# Mutating a nanobody against the chaperone CsgH

The target is CsgH, a curli-like amyloid fiber formation chaperone from Oxalobacteraceae: MMAADANLQVWLDTQANMGQTLLVPYVKTVTDRQINFRLDVIQRGSGGTSRISQQGLVKAMAKAPTSLGRVALGVQGNSECSIELELKENGAELGVYHFDCPR

The starting binder is a nanobody (VHH): QVQLQESGGGLVQAGGSLRLSCAASGTTFRPALMGWYRQAPGKEREFVATIHRLGFEYYADSVKGRFTISRDNAKNTVYLQMNSLKPEDTAVYYCAVTRSGRNVFSGNPDYWGQGTQVTVSS

Here is the predicted structure of the unmutated complex.
Amino acid sequence: MMAADANLQVWLDTQANMGQTLLVPYVKTVTDRQINFRLDVIQRGSGGTSRISQQGLVKAMAKAPTSLGRVALGVQGNSECSIELELKENGAELGVYHFDCPR
Amino acid sequence: QVQLQESGGGLVQAGGSLRLSCAASGTTFRPALMGWYRQAPGKEREFVATIHRLGFEYYADSVKGRFTISRDNAKNTVYLQMNSLKPEDTAVYYCAVTRSGRNVFSGNPDYWGQGTQVTVSS
Repeated sequence: MMAADANLQVWLDTQANMGQTLLVPYVKTVTDRQINFRLDVIQRGSGGTSRISQQGLVKAMAKAPTSLGRVALGVQGNSECSIELELKENGAELGVYHFDCPR
Repeated sequence: QVQLQESGGGLVQAGGSLRLSCAASGTTFRPALMGWYRQAPGKEREFVATIHRLGFEYYADSVKGRFTISRDNAKNTVYLQMNSLKPEDTAVYYCAVTRSGRNVFSGNPDYWGQGTQVTVSS
């Protein structure tokens, strides 16, 4: 049984700005929760692999969007790119989410 | 529409090995996650393993160290090498494709295969 999706809504907000893309993941919960997050952005191209990583703790108030950090990326043409977001609560895994990078 | 075709199931003695394959067709893009779920008689379908198109692998705790997932992006094909099989691994194994933005461990993939039976005798 995979119940984590039933109690969490997770999405990625993106904004293009001056040749960069701002990535902001959000969570919305049914109840008040404290959530540890780890945000990794991985790009792989002919020049190799790059990784940006952030982590933190947020208090997610019930039913209100809460941001989970933010990362700015330069615009890349043909590279493969993925965003990995891991969420935990009190050491327990809530889920791992992959998003495609904005084109 | 995406079509998923599993192969490689069968009957095997405990301690044995099987290799499952699943080819995806009907799409012109690489799926974000390709993976496997299983359903034993009388039980709900459960996550087994999935692999991202960039090679990140995820496993259920019950199969870590025994099963290995791999993927050929050029063929849109995912493989599951199952070693040290136990009677508890007996189930129908389903190939699944999941688009981006989903929990990797979610029970709601976007597309399912028809399933292949794996039976492990004691």

Residues are numbered sequentially along each chain, not by an antibody scheme. All structures and binding outcomes here are computed rather than measured.

The site lies mainly on the target's strands, around I42, R44, E80 to E84 and L94 to F99, with D100 in an adjoining loop. Initially, the binder's CDR1 reaches target E80, CDR2 covers target I42, S82 and H98, and CDR3 runs along target L94 to D100. Each step mutates the working design, the best binder so far.

1. A32G and F56K in the binder give a design predicted to be on par with the starting one, which stays. In CDR2, F56 packs against target I42 and H98, whereas K56 forms a salt bridge with target E84. In CDR1, G32 only grazes target H98, but neighboring L33 now packs against it. Binder R53 loses its salt bridge to target D100, so gains and losses may cancel.

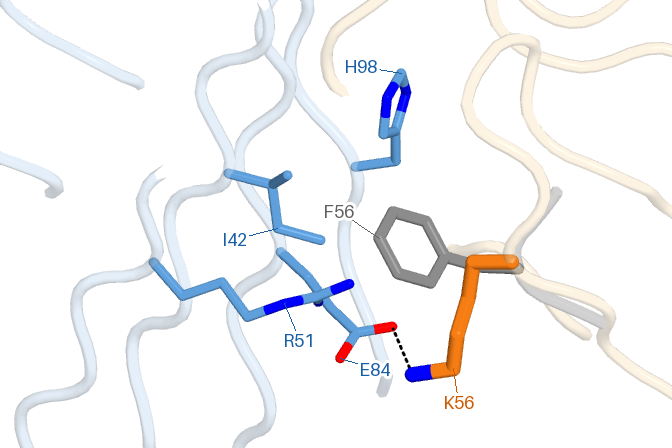
F56K beside target I42, R51, E84 and H98, with the old side chain gray, the new one orange and target residues blue. Dashes in these pictures mark polar contacts in a single prediction; some don't hold up in repeat predictions, and the text doesn't count them.

2. As far as predicted binding goes, A32G with H52N is detrimental. In CDR2, H52 hydrogen-bonds to target S82 and packs against target H98; the smaller N52 bonds to target E84 instead. Binder R53 again loses target D100, and binder Y58 loses its bond to target H98, which may contribute.

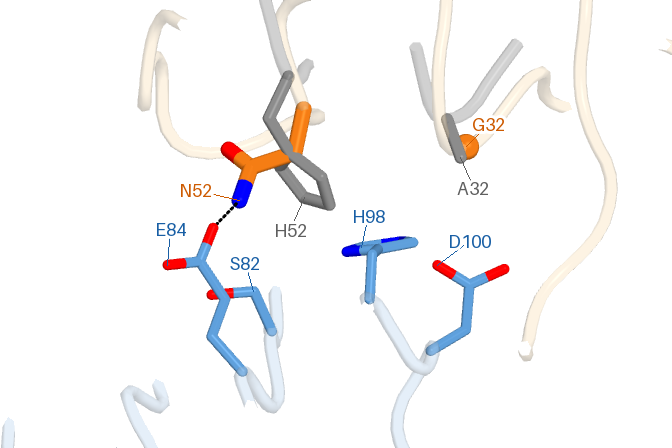
H52N and A32G with target S82, E84, H98 and D100.

3. Computed scoring places A32G with F105L above the working design, and both are carried forward. In CDR3, L105 keeps phenylalanine's packing against target E93 and V96 and adds G95, perhaps because a branched side chain fits this strand better. G32 makes no steady contact, but binder L33 packs against target H98, as in both earlier A32G variants. Neither mutation is tested alone.

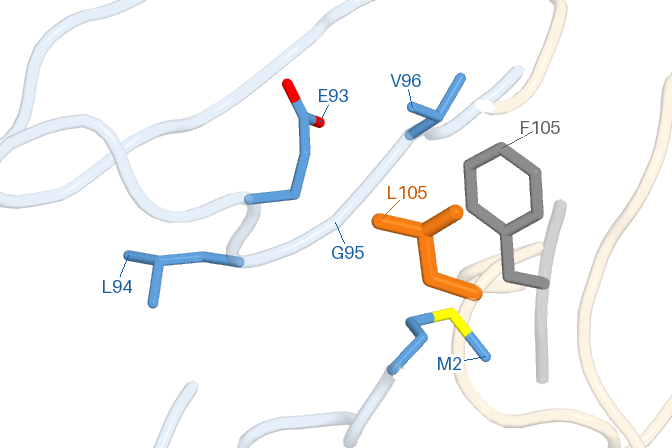
F105L beside target M2 and E93 to V96.

4. Consider G101L with R102V, which is expected to worsen binding greatly. No reliable binding arrangement emerges. In CDR3, G101 makes a backbone-to-backbone hydrogen bond with target H98, while R102 only brushes the target. Such close backbone pairing may leave little room for a side chain at 101.

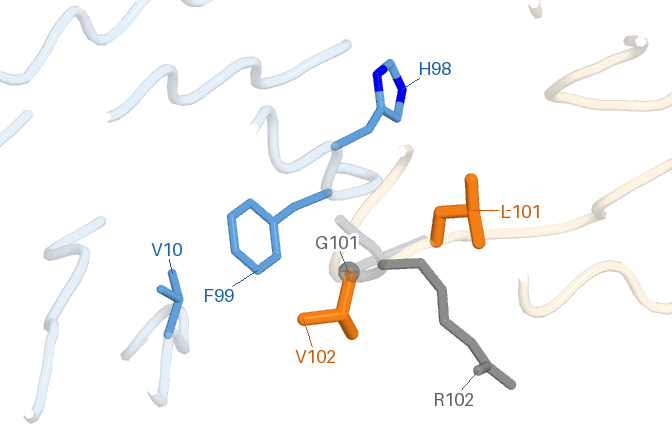
G101L and R102V with target V10, H98 and F99.

5. Y58S and G101N likely make a far poorer binder. The model cannot place it confidently. In the working design, Y58 of CDR2 hydrogen-bonds to target E86 and E93 and packs against target V96, a span too long for serine. Glycine 101 is also replaced again, so either change could be responsible.

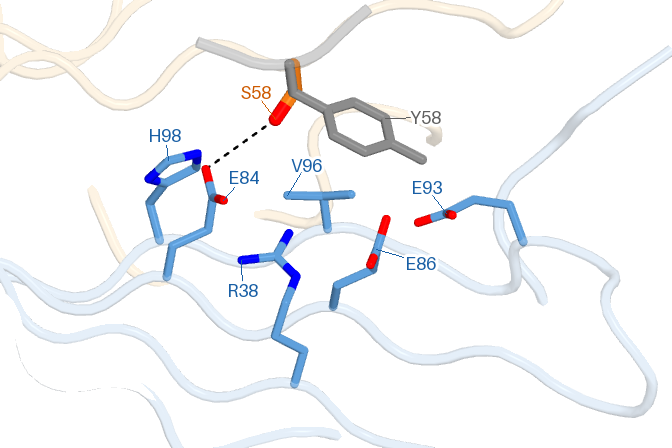
Y58S among target R38, E84, E86, E93, V96 and H98.

6. For modelled binding, H52N with R53I is detrimental. Binder N52 hydrogen-bonds to target S82 and E84 but gives up histidine's packing. In CDR2, isoleucine cannot replace the salt bridge from R53 to target E80 and hardly reaches that residue, a plausible cost.

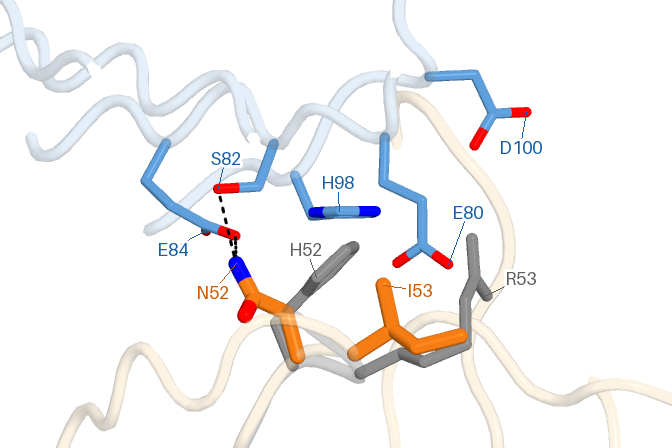
H52N and R53I with target E80, S82, E84, H98 and D100.

7. The prediction puts H52N with F56K above the working design, and both are kept. The pose shifts. Binder F56 gives up broad packing, including target I42 and H98, and K56 forms a salt bridge with target E84. Binder N52 and Y58 also hydrogen-bond to E84, while binder R30 and R99 gain salt bridges to target E80 and D100, respectively. Neither mutation brought a gain with earlier partners, suggesting that they work together around E84.

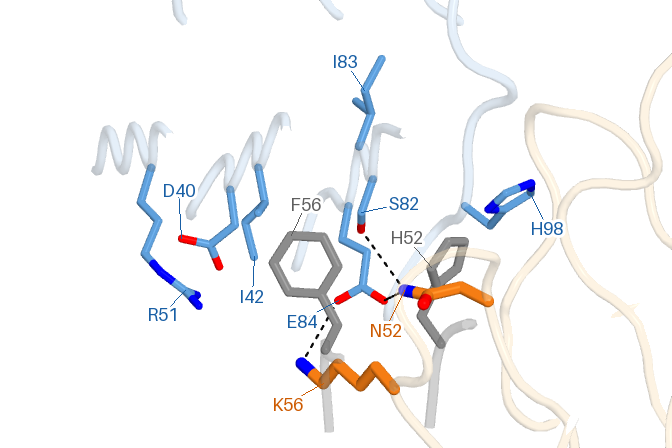
F56K and H52N with target D40, I42, R51, S82, I83, E84 and H98.

8. Take R99I with N103Q, which is predicted to weaken binding sharply. The complex has no dependable pose. In CDR3, isoleucine removes the charge that pairs R99 with target D100, and glutamine lengthens a side chain that packs against target Y97. Their effects cannot be separated.

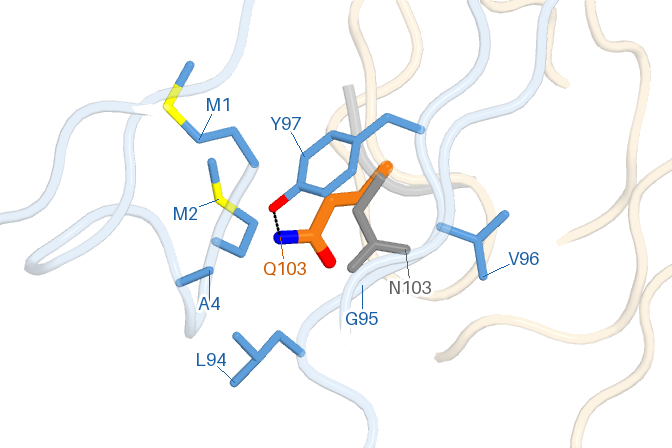
N103Q near target M1, M2, A4 and L94 to Y97.

9. R53N and L54I likely give a much poorer binder. N53 exchanges the salt bridge to target E80 for a hydrogen bond to the target's C81 backbone. Also in CDR2, I54 keeps leucine's packing against target I42, R44 and S82 but loses E80 and C81. Binder R99 loses target D100 too, so weaker charge pairing may explain the decline.

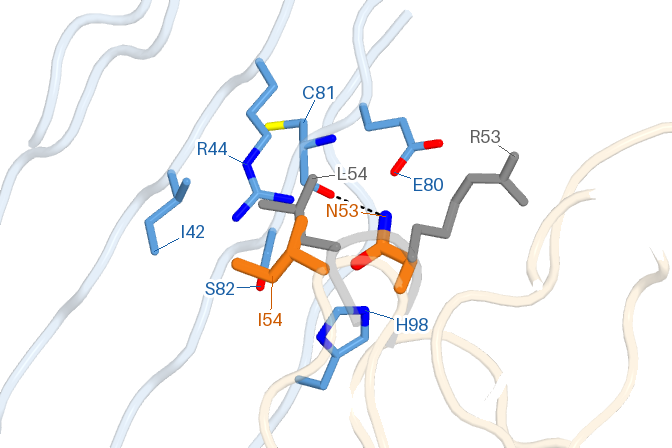
L54I and R53N with target I42, R44, E80, C81, S82 and H98.

10. In terms of expected binding, R99P with S100R is highly detrimental. No convincing complex is found. Proline removes the salt bridge to target D100 and constrains CDR3. Binder S100 packs against target F99 and hydrogen-bonds to the target's D100 backbone, where arginine may be too bulky.

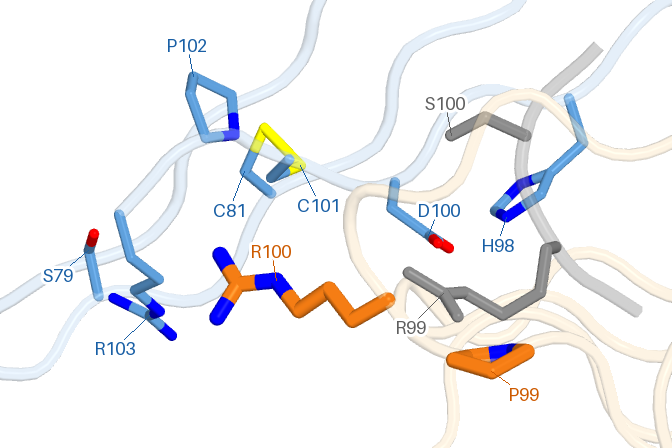
S100R and R99P, overlaid on the earlier design's pose, near target S79, H98, D100 and R103.

11. Modelling places R53K with R99Y far below the working design. The binder's position becomes uncertain. The original arginines pair with target E80 and D100, respectively. Lysine keeps the charge with a shorter reach, while tyrosine loses it, so this step does not show whether lysine alone would serve at 53.

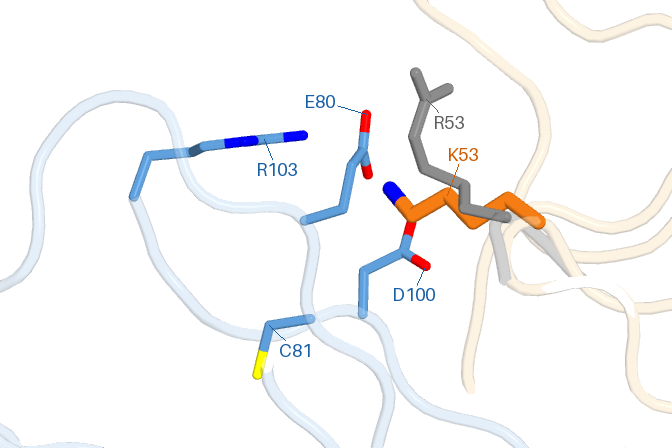
R53K with target E80, C81, D100 and R103.

12. Consider P31I with P109L, which is expected to worsen binding markedly. Neither position, in CDR1 and CDR3 respectively, touches the target steadily before or after. Yet binder K56 and Y58 lose target E84, and binder R102 loses its backbone bond to target H98. The prolines may hold the loops in shape.

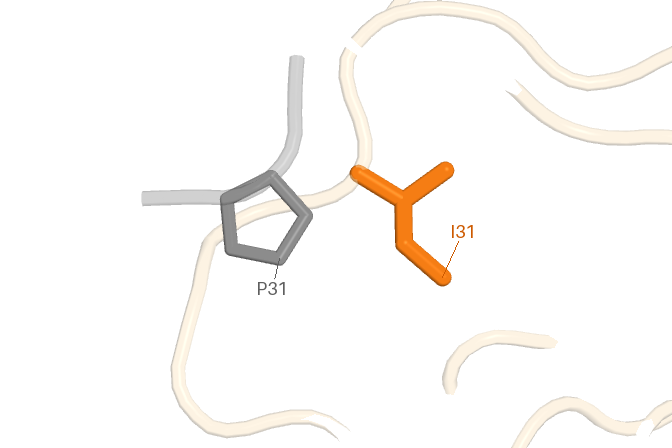
P31I, with no target residue close enough to draw.

13. R30K and R102K likely make a better binder, and both join the working design. In CDR1, K30 loses arginine's salt bridge to target E80 and only grazes target S79. K102 keeps the backbone bond to target H98, while binder N52 loses its bond to target S82. These contacts do not explain the gain.

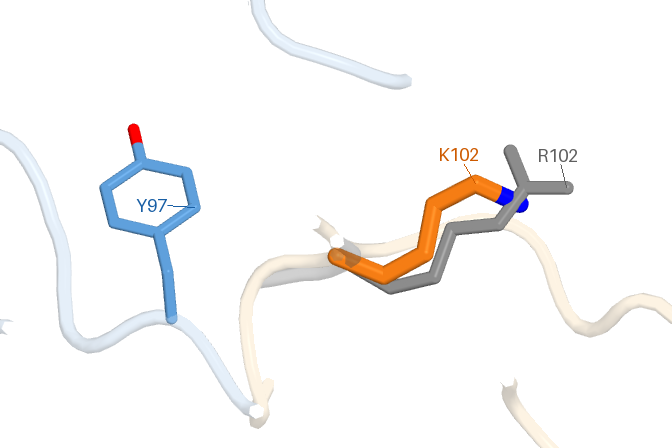
R102K beside target Y97.

14. For predicted binding, G101M with V104N is strongly detrimental. The model settles on no reliable pose. In CDR3, V104 pairs with the target's V96 backbone and packs against target V96 and H98, a role less suited to polar asparagine. Methionine may crowd position 101, as leucine and asparagine may have done.

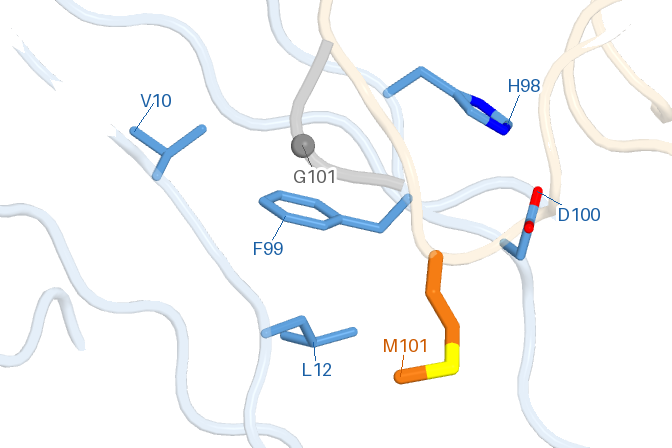
G101M, overlaid on the earlier design's pose, with target V10, L12, H98, F99 and D100.

15. Computed scoring puts T28R with K102L well below the working design. Position 28 in CDR1 makes no steady contact either way, and L102 retains the backbone bond to target H98. However, binder R99 loses target D100, and framework N73 loses its hydrogen bond to target E80, so the effect may be indirect.

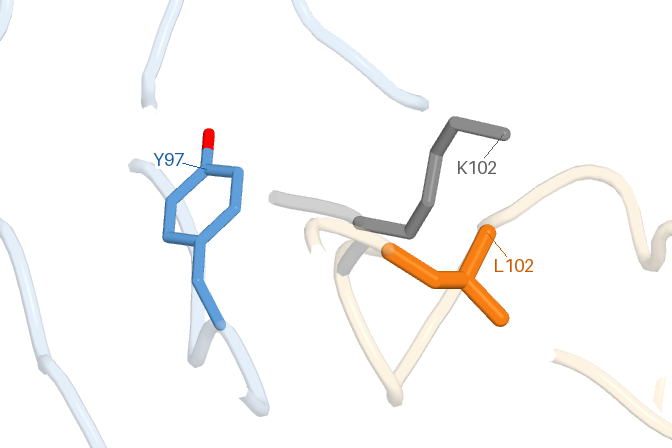
K102L beside target Y97.

16. Take Y58K with S100T, which is predicted to worsen binding greatly. No trustworthy pose results. Lysine replaces the tyrosine that hydrogen-bonds to target E84, and threonine adds a methyl group where serine sits against target F99 and D100. Either could upset the fit.

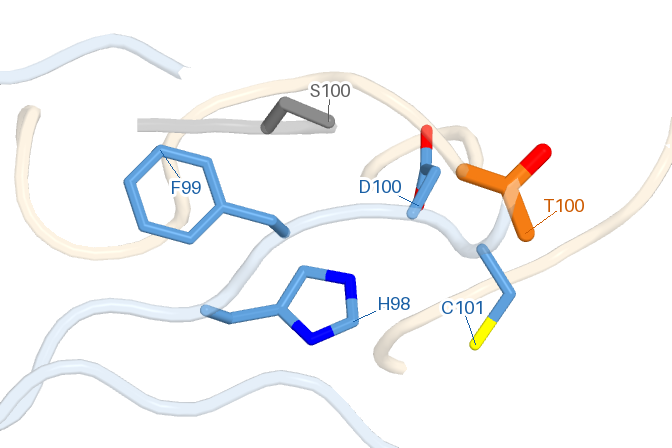
S100T, overlaid on the earlier design's pose, with target H98 to C101.

The best design overall comes from step 13 and carries R30K, A32G, H52N, F56K, R102K and F105L. It is predicted to bind far better than the starting nanobody, with a confidently modelled interface.

Its sequence is: QVQLQESGGGLVQAGGSLRLSCAASGTTFKPGLMGWYRQAPGKEREFVATINRLGKEYYADSVKGRFTISRDNAKNTVYLQMNSLKPEDTAVYYCAVTRSGKNVLSGNPDYWGQGTQVTVSS

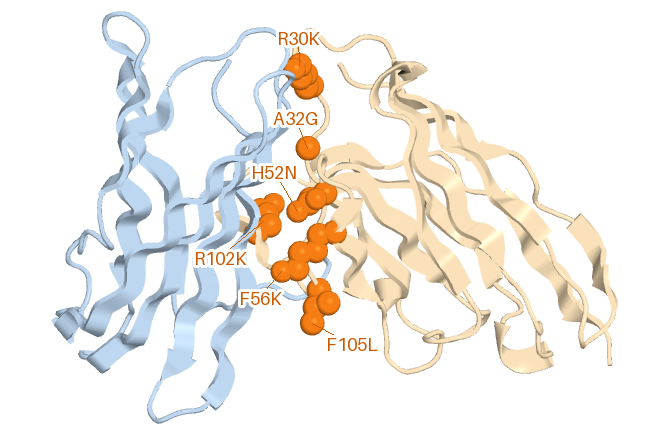
The final complex, with the target pale blue, the binder pale orange and the mutated side chains as orange spheres.

The predictions favor a binder that pairs backbones with the target's strand and complements the nearby acids. Binder G101 and K102 bond to the backbone of target H98, and binder V104 to that of target V96. Glycine appears best suited to 101, small serine to 100 and a nonpolar side chain to 104. Binder L33 and N103 pack against target H98 and Y97, respectively.

Among the acids, target E80 takes binder R53 and N73, target D100 takes binder R99, and target E84 takes the hydrogen-bond donors N52 and Y58 together with positively charged K56. Binder L54 supplies nonpolar packing against target I42, R44 and S82.

The predictions disfavor adding bulk at binder 100 or 101, removing the charge at 53 or 99, placing hydrophobic residues at 102, and replacing Y58 or the prolines at 31 and 109 together. Because every mutation is tested with a partner, these preferences remain inferences.